Side-chain swaps in a minibinder against a phage gp6-like head-tail connector protein

The target is a phage gp6-like head-tail connector protein from Bacillaceae.

Target sequence: METKTMLKEVKQYLRIEEDWTEEDQLIESMIEAGKIFIKQSTGKAFNEQNDLHKLCLSLYVAHNYENRDTYTLDKHKDLSFSLANMLTLIKYGSDENEDSQDD

Starting binder sequence: SAIRRIMREFYEMTDRDIEAYTDDLDAVRTILRNLFGDLEYFQEERDELRAAGDDPEGLQEARDMIALLRRVIRRVQRHIRRLEREQANN

In silico complex, binder last:
């Protein structure tokens, strides 16, 4: 489990400079929570080699990060359909991390 | 926002690759239903922004998202039709 790989990618989505590390520990904790959320929602362990898994995790973390100062937690309206679709594809989709072996 | 950028990337991935991700017809139908939900959300946002008239960049972003979602929906509908034909021929 390698949180630092996802930390860099998530910071890029959030437009946080790579060398600005003041929030790294907070973001790492959100990454770990996101991995647990994906496992609980889909039955599949997070796979850092799978682009869909990484995108789903990035959405989860971006939502929690951008709403970290909000004390009233609305249902995640911006998330509800897109996150559901990503989880559906993870749960029922082909696993791209199995080699690209055809035949 | 970061959320909107990630959503756009997901829609673009789906537009490109949905057939590679799943052949489960019920899952793809669920995907389509949720895409219509997103489409409706952005259509309402466009209508509100158009009526208010004070955010032309936001209005254009909503229009662009609607166009992308319609393209994705058409792609997913084609995939469903393919899967339905395969099921009928089985």
């Amino acid at each position: 489990m390698e949180t630092k790989t996802m930390l860099k990618e998530v910071k890029q989505y959030l437009r946080i400079e790579e060398d600005w590390t003041e929030e790294d520990q907070l973001i790492e904790s959100m990454i770990e929570a996101g991995k647990i959320f994906i496992k609980q929602s889909t039955g599949k362990a997070f796979n850092e080699q799978n682009d869909l898994h990484k995108l789903c995790l990035s959405l989860y973390v971006a939502h929690n990060y951008e709403n970290r100062d909000t004390y009233t937690l609305d249902k995640h309206k911006d998330l509800s359909f897109s996150l559901a679709n990503m989880l559906t594809l993870i749960k029922y989709g082909s696993d791209e991390n199995e080699d690209s072996q055809d035949d | 926002s970061a959320i909107r950028r990630i959503m756009r990337e997901f829609y673009e991935m789906t537009d490109r690759d949905i057939e590679a991700y799943t052949d489960d017809l019920d899952a793809v139908r669920t995907i389509l239903r949720n895409l219509f939900g997103d489409l409706e959300y952005f259509q309402e946002e466009r209508d509100e922004l158009r009526a208010a008239g004070d955010d032309p960049e936001g209005l254009q972003e909503a229009r662009d998202m609607i166009a992308l979602l319609r393209r994705v929906i058409r792609r997913v509908q084609r995939h469903i039709r393919r899967l339905e034909r395969e099921q009928a021929n089985n």

All structures and binding outcomes here are computed predictions, not measurements.

Variant 1. Would swapping the binder's phenylalanine 10 to tyrosine strengthen its grip on the target? Prediction: No, binding stays roughly where it was. In the first helix, Phe10 lies against the target's Leu52, Leu55, Asn85, Met86 and Leu89. Tyrosine leaves the leucines, meets target Ser82 and hydrogen-bonds to Asn85, so a polar gain may offset a hydrophobic loss. Phe10 stays.

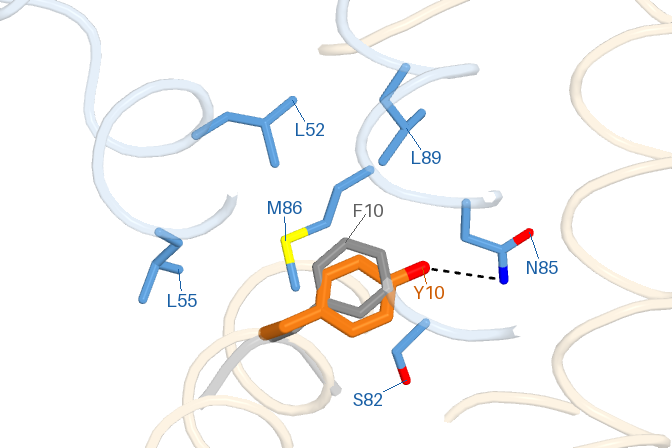
Phenylalanine 10 (gray) to tyrosine (orange), with target residues including Leu52, Asn85 and Met86 in blue. Only one of the repeated predictions is pictured each time, with dashes for its possible hydrogen bonds; some don't hold up in repeat predictions, and the text doesn't count them.

Variant 2. How does the isoleucine 31 to valine variant stack up against the parent sequence? Prediction: Ahead of it. This second-helix position keeps its backbone hydrogen bond to target Asn85 and its packing against Asn85 and Leu89, but lets go of Thr88. Binder Tyr21 gains target Leu89, while binder Phe10 loses Leu55. The smaller side chain may let its neighbours settle differently. Val31 joins the parent sequence.

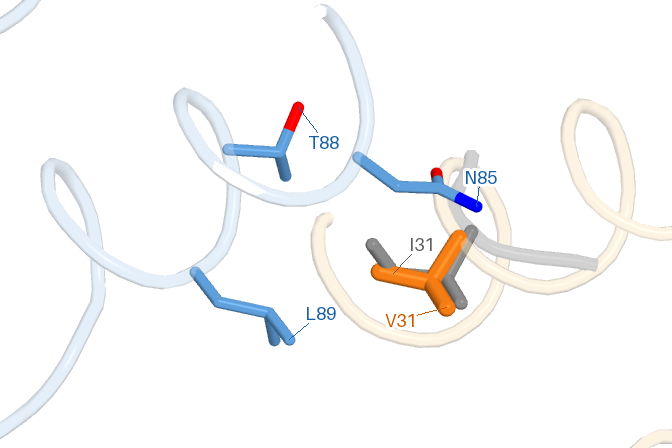
Isoleucine 31 to valine, beside target Asn85, Thr88 and Leu89.

Variant 3. Following a swap of valine 31 to tyrosine, how does the binder compare with the parent sequence? Prediction: It binds worse. Tyrosine keeps the contacts with target Asn85 and Leu89, and others form elsewhere, although binder Met13 leaves target Asp51. These changes do not clearly explain the decline, but the ring may be too bulky here. Val31 stays.

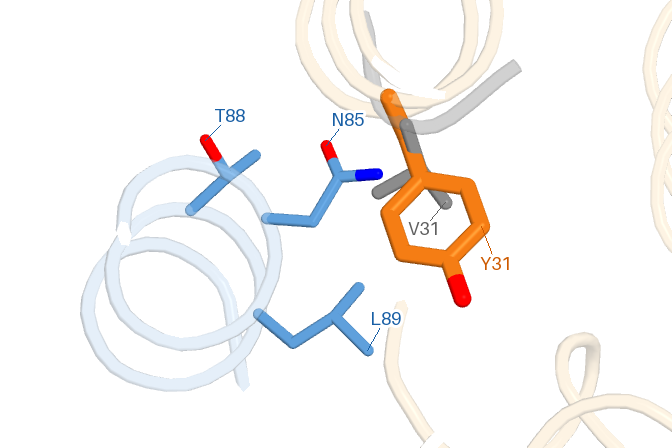
Valine 31 to tyrosine, beside target Asn85, Thr88 and Leu89.

Variant 4. Is swapping serine 1 to tyrosine and glutamate 9 to phenylalanine favourable or unfavourable for binding? Prediction: Strongly unfavourable. Either residue at the binder's tip only grazes target Glu66. In the first helix, Phe9 still rests against target Tyr13 and Leu55 but cannot make glutamate's hydrogen bond to Tyr13. That loss is a plausible cause, though neither swap is isolated. Both are dropped.

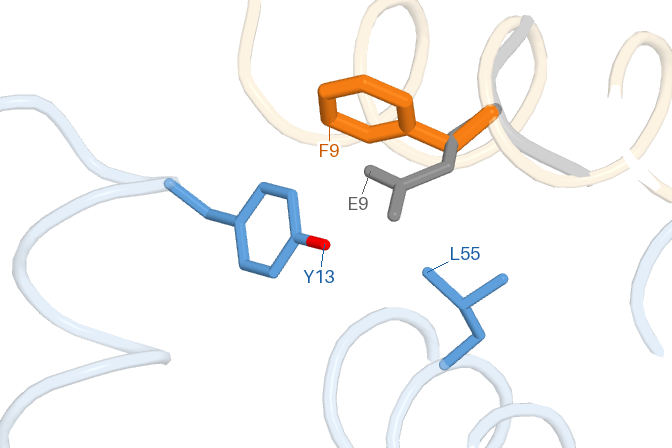
Glutamate 9 to phenylalanine, with target Tyr13 and Leu55.

Variant 5. With phenylalanine 10 to valine and aspartate 38 to leucine, is the binder a weaker or stronger partner? Prediction: Much weaker, it appears. Val10 touches target Leu55 and Met86 but misses Leu52, Asn85 and Leu89. In the second helix, Leu38 trades a hydrogen bond to target Ser82 for packing against Asp78 and Phe81. Binder Val31 also loses its backbone bond to Asn85. Removing the ring may leave a hydrophobic patch underfilled, but either swap could contribute, and neither is kept.

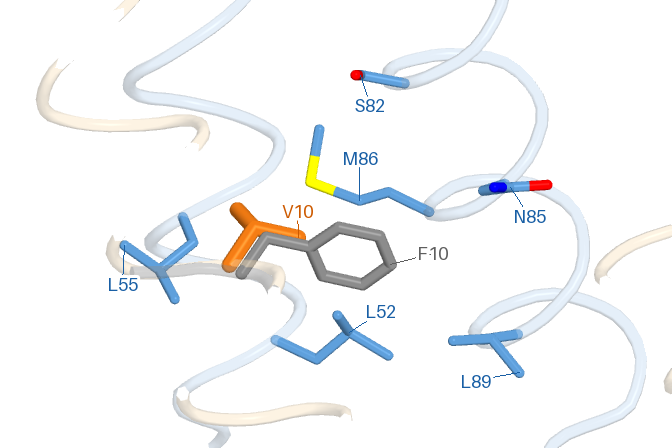
Phenylalanine 10 to valine, among target residues including Leu52, Leu55, Met86 and Leu89.

Variant 6. How does binding shift, if at all, with arginine 5 to aspartate? Prediction: It hardly shifts. Arg5, in the first helix, hydrogen-bonds to the backbone of target Tyr13 but sits against the similarly charged Arg15. Aspartate replaces these contacts with a salt bridge to Arg15, apparently an even exchange. Arg5 stays.

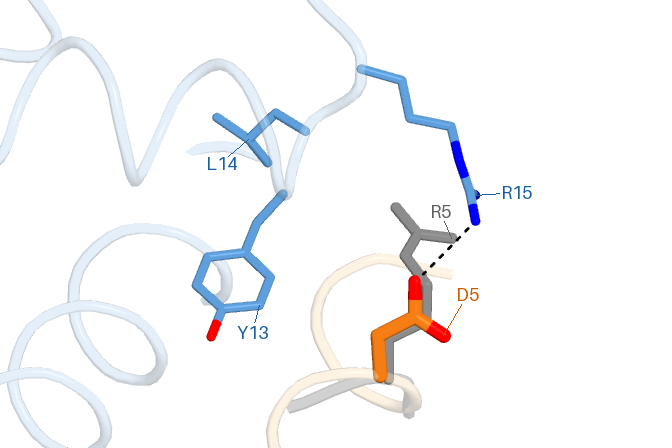
Arginine 5 to aspartate, near target Tyr13, Leu14 and Arg15.

Variant 7. Would alanine 27 to glutamine strengthen the binder's grip? Prediction: No, it weakens the grip. Ala27, in the second helix, rests against target Tyr92. Glutamine also reaches Thr88, but binder Thr22 loses its hydrogen bond to the Tyr92 backbone. The longer side chain may push the neighbouring loop away, and alanine is retained.

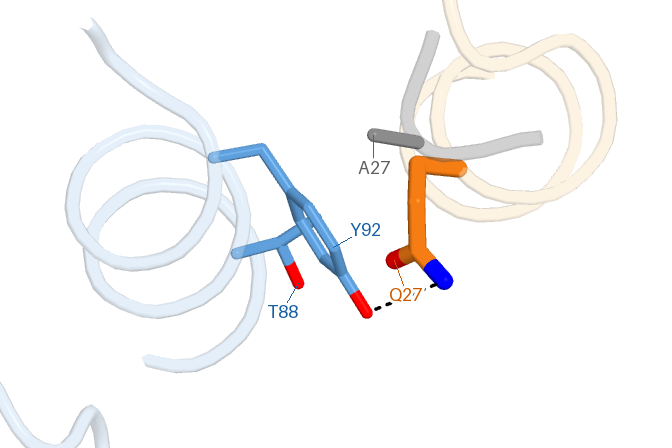
Alanine 27 to glutamine, with target Thr88 and Tyr92.

Variant 8. How does a variant with aspartate 24 to histidine and leucine 35 to threonine stack up against the parent sequence? Prediction: Ahead of it. Both old residues only skim the target. Now His24, in the loop, lies against target Tyr92, and Thr35, in the second helix, hydrogen-bonds to target Asn85. Binder Tyr11 also bonds to Asn85, and binder Ile18 meets target Leu89. A hydroxyl plausibly suits the Asn85 amide better than leucine does, though the credit cannot be divided. Both swaps are carried forward.

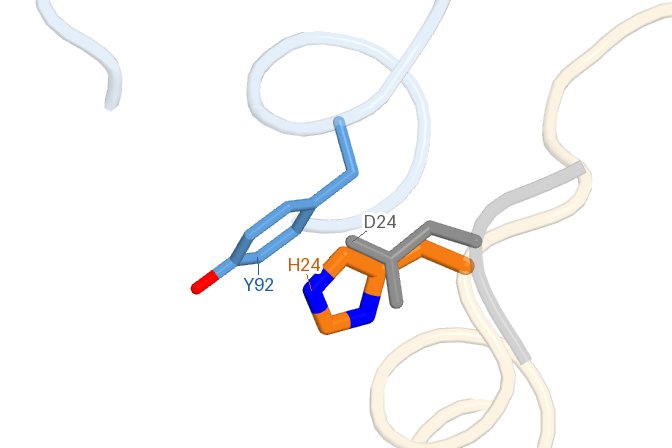
Aspartate 24 to histidine, beside target Tyr92.

Variant 9. Following serine 1 to tyrosine and glutamate 9 to leucine, how does the binder compare with the parent sequence? Prediction: It binds far worse. Tyr1 leans on target Arg15, which binder Arg5 no longer packs against. Leu9 keeps contact with target Tyr13 and Leu55 but lacks the hydrogen bond to Tyr13. As in variant 4, that bond seems important, yet both variants carry Tyr1, which could also be responsible. Neither swap is kept.

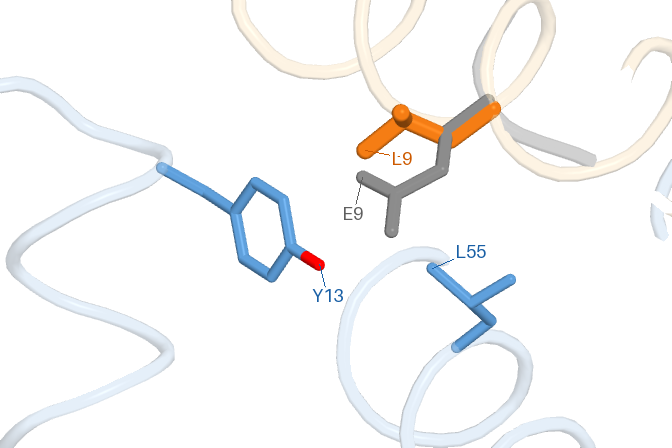
Glutamate 9 to leucine, with target Tyr13 and Leu55.

Variant 10. Is alanine 2 to leucine, together with alanine 27 to asparagine, favourable or unfavourable for binding? Prediction: Very unfavourable. Early in the first helix, Leu2 touches target Leu14 and Glu66 but loses alanine's contact with Tyr13 and its backbone hydrogen bond to Glu66. Asn27 still meets target Tyr92, but binder Thr22 and His24 lose their hold on that residue, and binder Ile18 leaves Leu89. Crowding at either site could explain this. Both alanines stay.

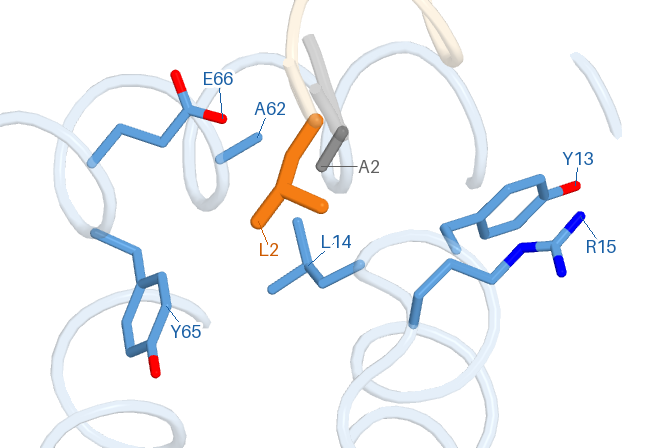
Alanine 2 to leucine, near target residues including Tyr13, Leu14 and Glu66.

Variant 11. Do tyrosine 11 to glycine and aspartate 38 to leucine make a weaker or stronger partner for the target? Prediction: Weaker, it appears. Glycine removes the hydrogen bond to target Asn85 and may loosen the first helix. Leu38 nestles against target Asp78, Phe81 and Ser82 but gives up aspartate's bond to the Ser82 backbone. Extra packing, here and elsewhere, seems not to repay the polar losses. Both swaps are set aside.

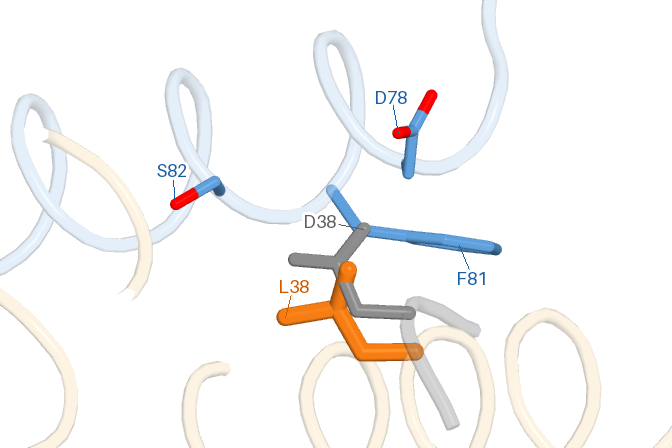
Aspartate 38 to leucine, with target Asp78, Phe81 and Ser82.

Variant 12. Can you tell how binding shifts, if at all, with tyrosine 11 to isoleucine? Prediction: It shifts downward. Isoleucine merely brushes target Ser82 and cannot hydrogen-bond to Asn85. With no other swap involved, this suggests that tyrosine's reach and hydroxyl matter. Tyr11 stays.

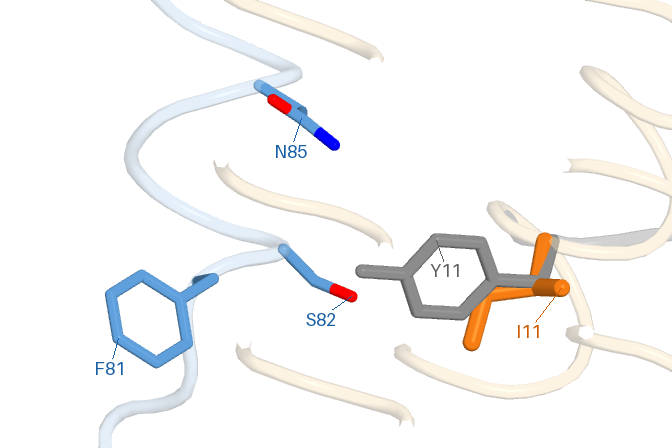
Tyrosine 11 to isoleucine, near target Phe81, Ser82 and Asn85.

Variant 13. Would tyrosine 21 to histidine plus aspartate 38 to glutamate tighten the grip? Prediction: No, binding stays about the same. In the loop, His21 keeps target Leu52 and loses Leu89, while its backbone hydrogen-bonds to that of Ser94. Glu38 preserves the contact with target Phe81 and the bond to the Ser82 backbone, so either acid seems to serve. The parent sequence is unchanged.

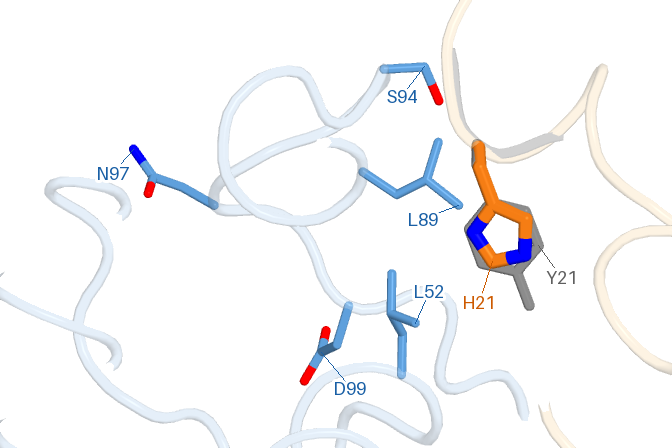
Tyrosine 21 to histidine, with target residues including Leu52, Leu89 and Ser94.

Variant 14. How does the arginine 5 to glutamate variant stack up on binding? Prediction: Roughly level with the parent sequence. Glutamate touches target Tyr13 and forms a salt bridge with Arg15, but the hydrogen bond to the Tyr13 backbone goes. As with aspartate, better charge pairing seems only to replace what arginine offers. Arg5 remains.

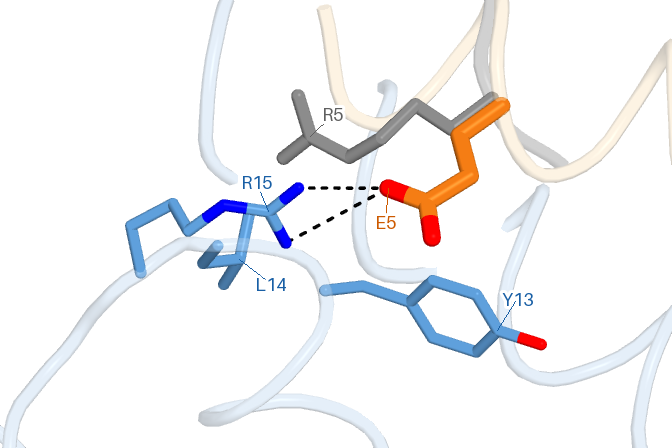
Arginine 5 to glutamate, near target Tyr13, Leu14 and Arg15.

Variant 15. After asparagine 34 to tyrosine and threonine 35 to glutamine, how does the binder compare with the parent sequence? Prediction: It binds much worse. Both parent residues hydrogen-bond to target Asn85 from the second helix. Tyr34 offers only packing, against target Phe81, Ala84 and Asn85, while Gln35 scarcely reaches Asn85. Binder Tyr21 also loses target Leu89. Depriving Asn85 of polar partners is a likely cause, though each swap's share is unknown. Neither is kept.

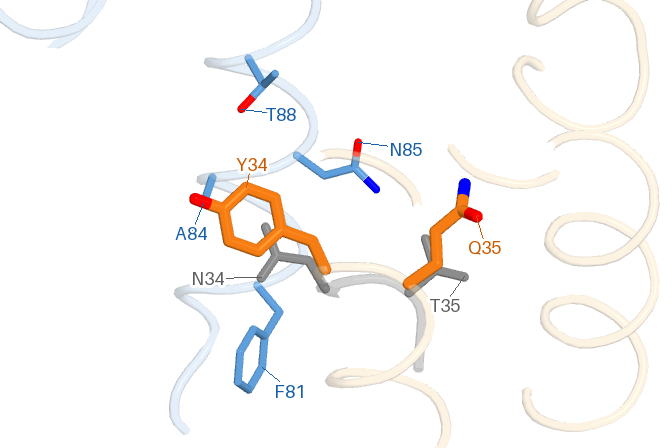
Asparagine 34 to tyrosine and threonine 35 to glutamine, with target Phe81, Ala84, Asn85 and Thr88.

Variant 16. Is isoleucine 3 to glutamate, with threonine 30 to glutamate, favourable or unfavourable for binding? Prediction: Neither; it looks neutral. In the first helix, Glu3 retains packing against target Leu59, Ala62 and His63 and adds a hydrogen bond to His63, but brings its negative charge near Glu66. In the second helix, Glu30 largely gives up threonine's contact with target Thr88. Gains and losses may cancel, and the parent sequence stands.

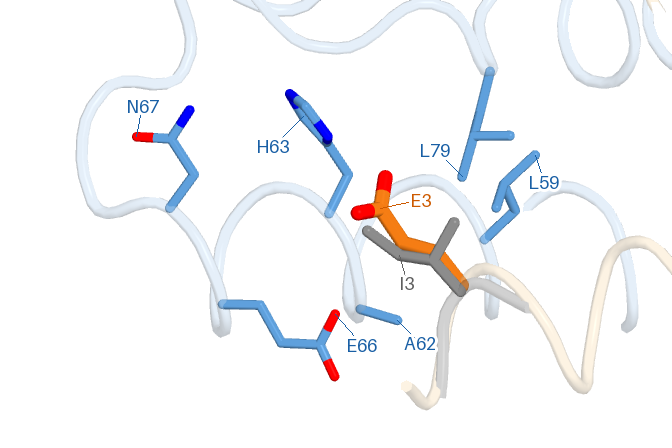
Isoleucine 3 to glutamate, among target residues including Leu59, Ala62, His63 and Glu66.

Variant 17. Is the histidine 24 to valine variant a weaker or stronger partner? Prediction: Apparently neither. Valine lies against target Tyr92 as histidine does, suggesting that this loop contact does not need a ring. His24 stays.

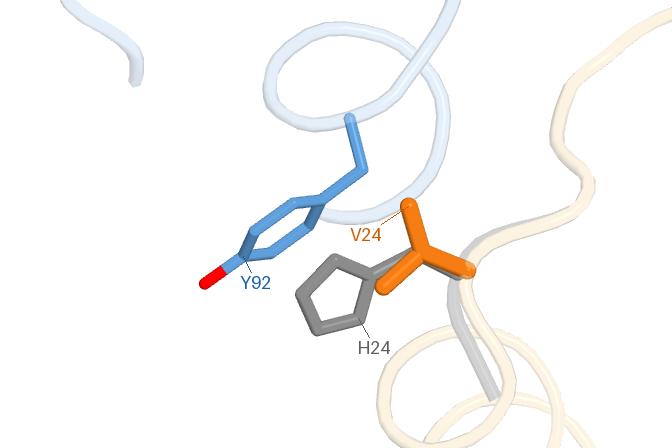
Histidine 24 to valine, beside target Tyr92.

Variant 18. Which way does binding shift, if at all, with alanine 27 to methionine? Prediction: Downward. Methionine adds target Thr88 to alanine's contact with Tyr92, but binder Ile18, Thr30 and Val31 lose their packing against target Leu89, Thr88 and Asn85, respectively. Since polar glutamine also fares worse, size is the likelier problem. Ala27 stays.

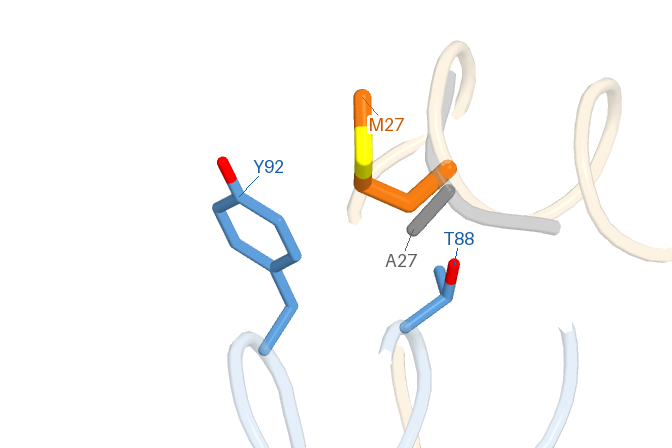
Alanine 27 to methionine, with target Thr88 and Tyr92.

Variant 19. Would tyrosine 21 to glutamine and valine 31 to isoleucine strengthen the grip? Prediction: No, binding stays roughly where it was. Gln21 makes only glancing contact with target Leu52 and Leu89, where tyrosine packs. Ile31 matches valine's contacts with target Asn85, Thr88 and Leu89, while binder Ile18 and Thr30 lose theirs. The contacts do not explain the level result, and valine's earlier advantage may depend on its surroundings. Neither swap is kept.

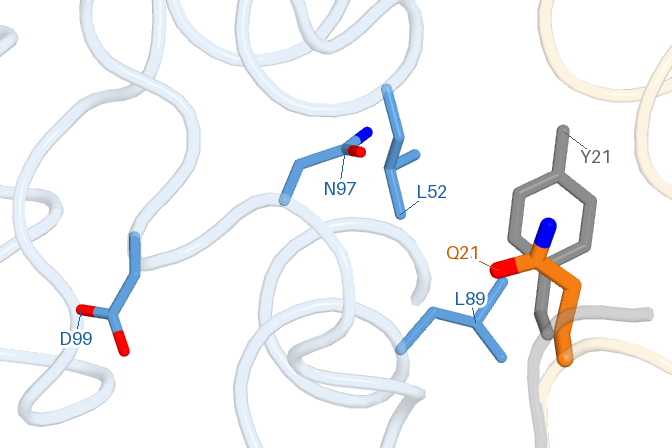
Tyrosine 21 to glutamine, with target residues including Leu52 and Leu89.

The best design overall is variant 8, which carries isoleucine 31 to valine, aspartate 24 to histidine and leucine 35 to threonine. It is predicted to bind far better than the starting design, and its interface is modelled with confidence.

Final binder sequence: SAIRRIMREFYEMTDRDIEAYTDHLDAVRTVLRNTFGDLEYFQEERDELRAAGDDPEGLQEARDMIALLRRVIRRVQRHIRRLEREQANN

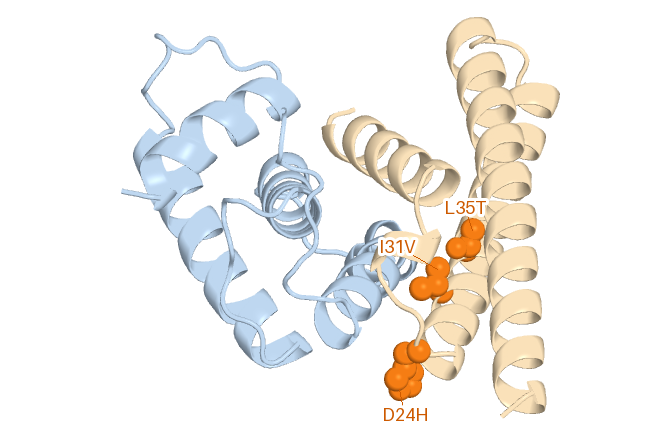
The final complex, with the target in pale blue, the binder in pale orange and the side chains that differ from the start as orange spheres.

What, then, does this target want from a binder? Along the binder's first helix, the predictions favour hydrophobic packing, with Ile6 against target Tyr13, Leu55 and Leu59 and an aromatic ring at position 10 near target Met86. They also favour hydrogen-bonding partners for target Asn85, supplied by binder Tyr11, Asn34 and Thr35. On the evidence of paired swaps, they prefer binder Glu9 facing target Tyr13, an acid at position 38 facing target Ser82, and alanine at position 2.

Near target Thr88, Leu89 and Tyr92, the predictions favour compact side chains: alanine at binder position 27 and valine, or in some settings isoleucine, at 31. Binder positions 3, 5, 21, 24 and 30 tolerate the alternatives tried. The changes to avoid, by these predictions, are adding bulk at 27, placing a large ring at 31, and exchanging hydrogen bonds for packing alone.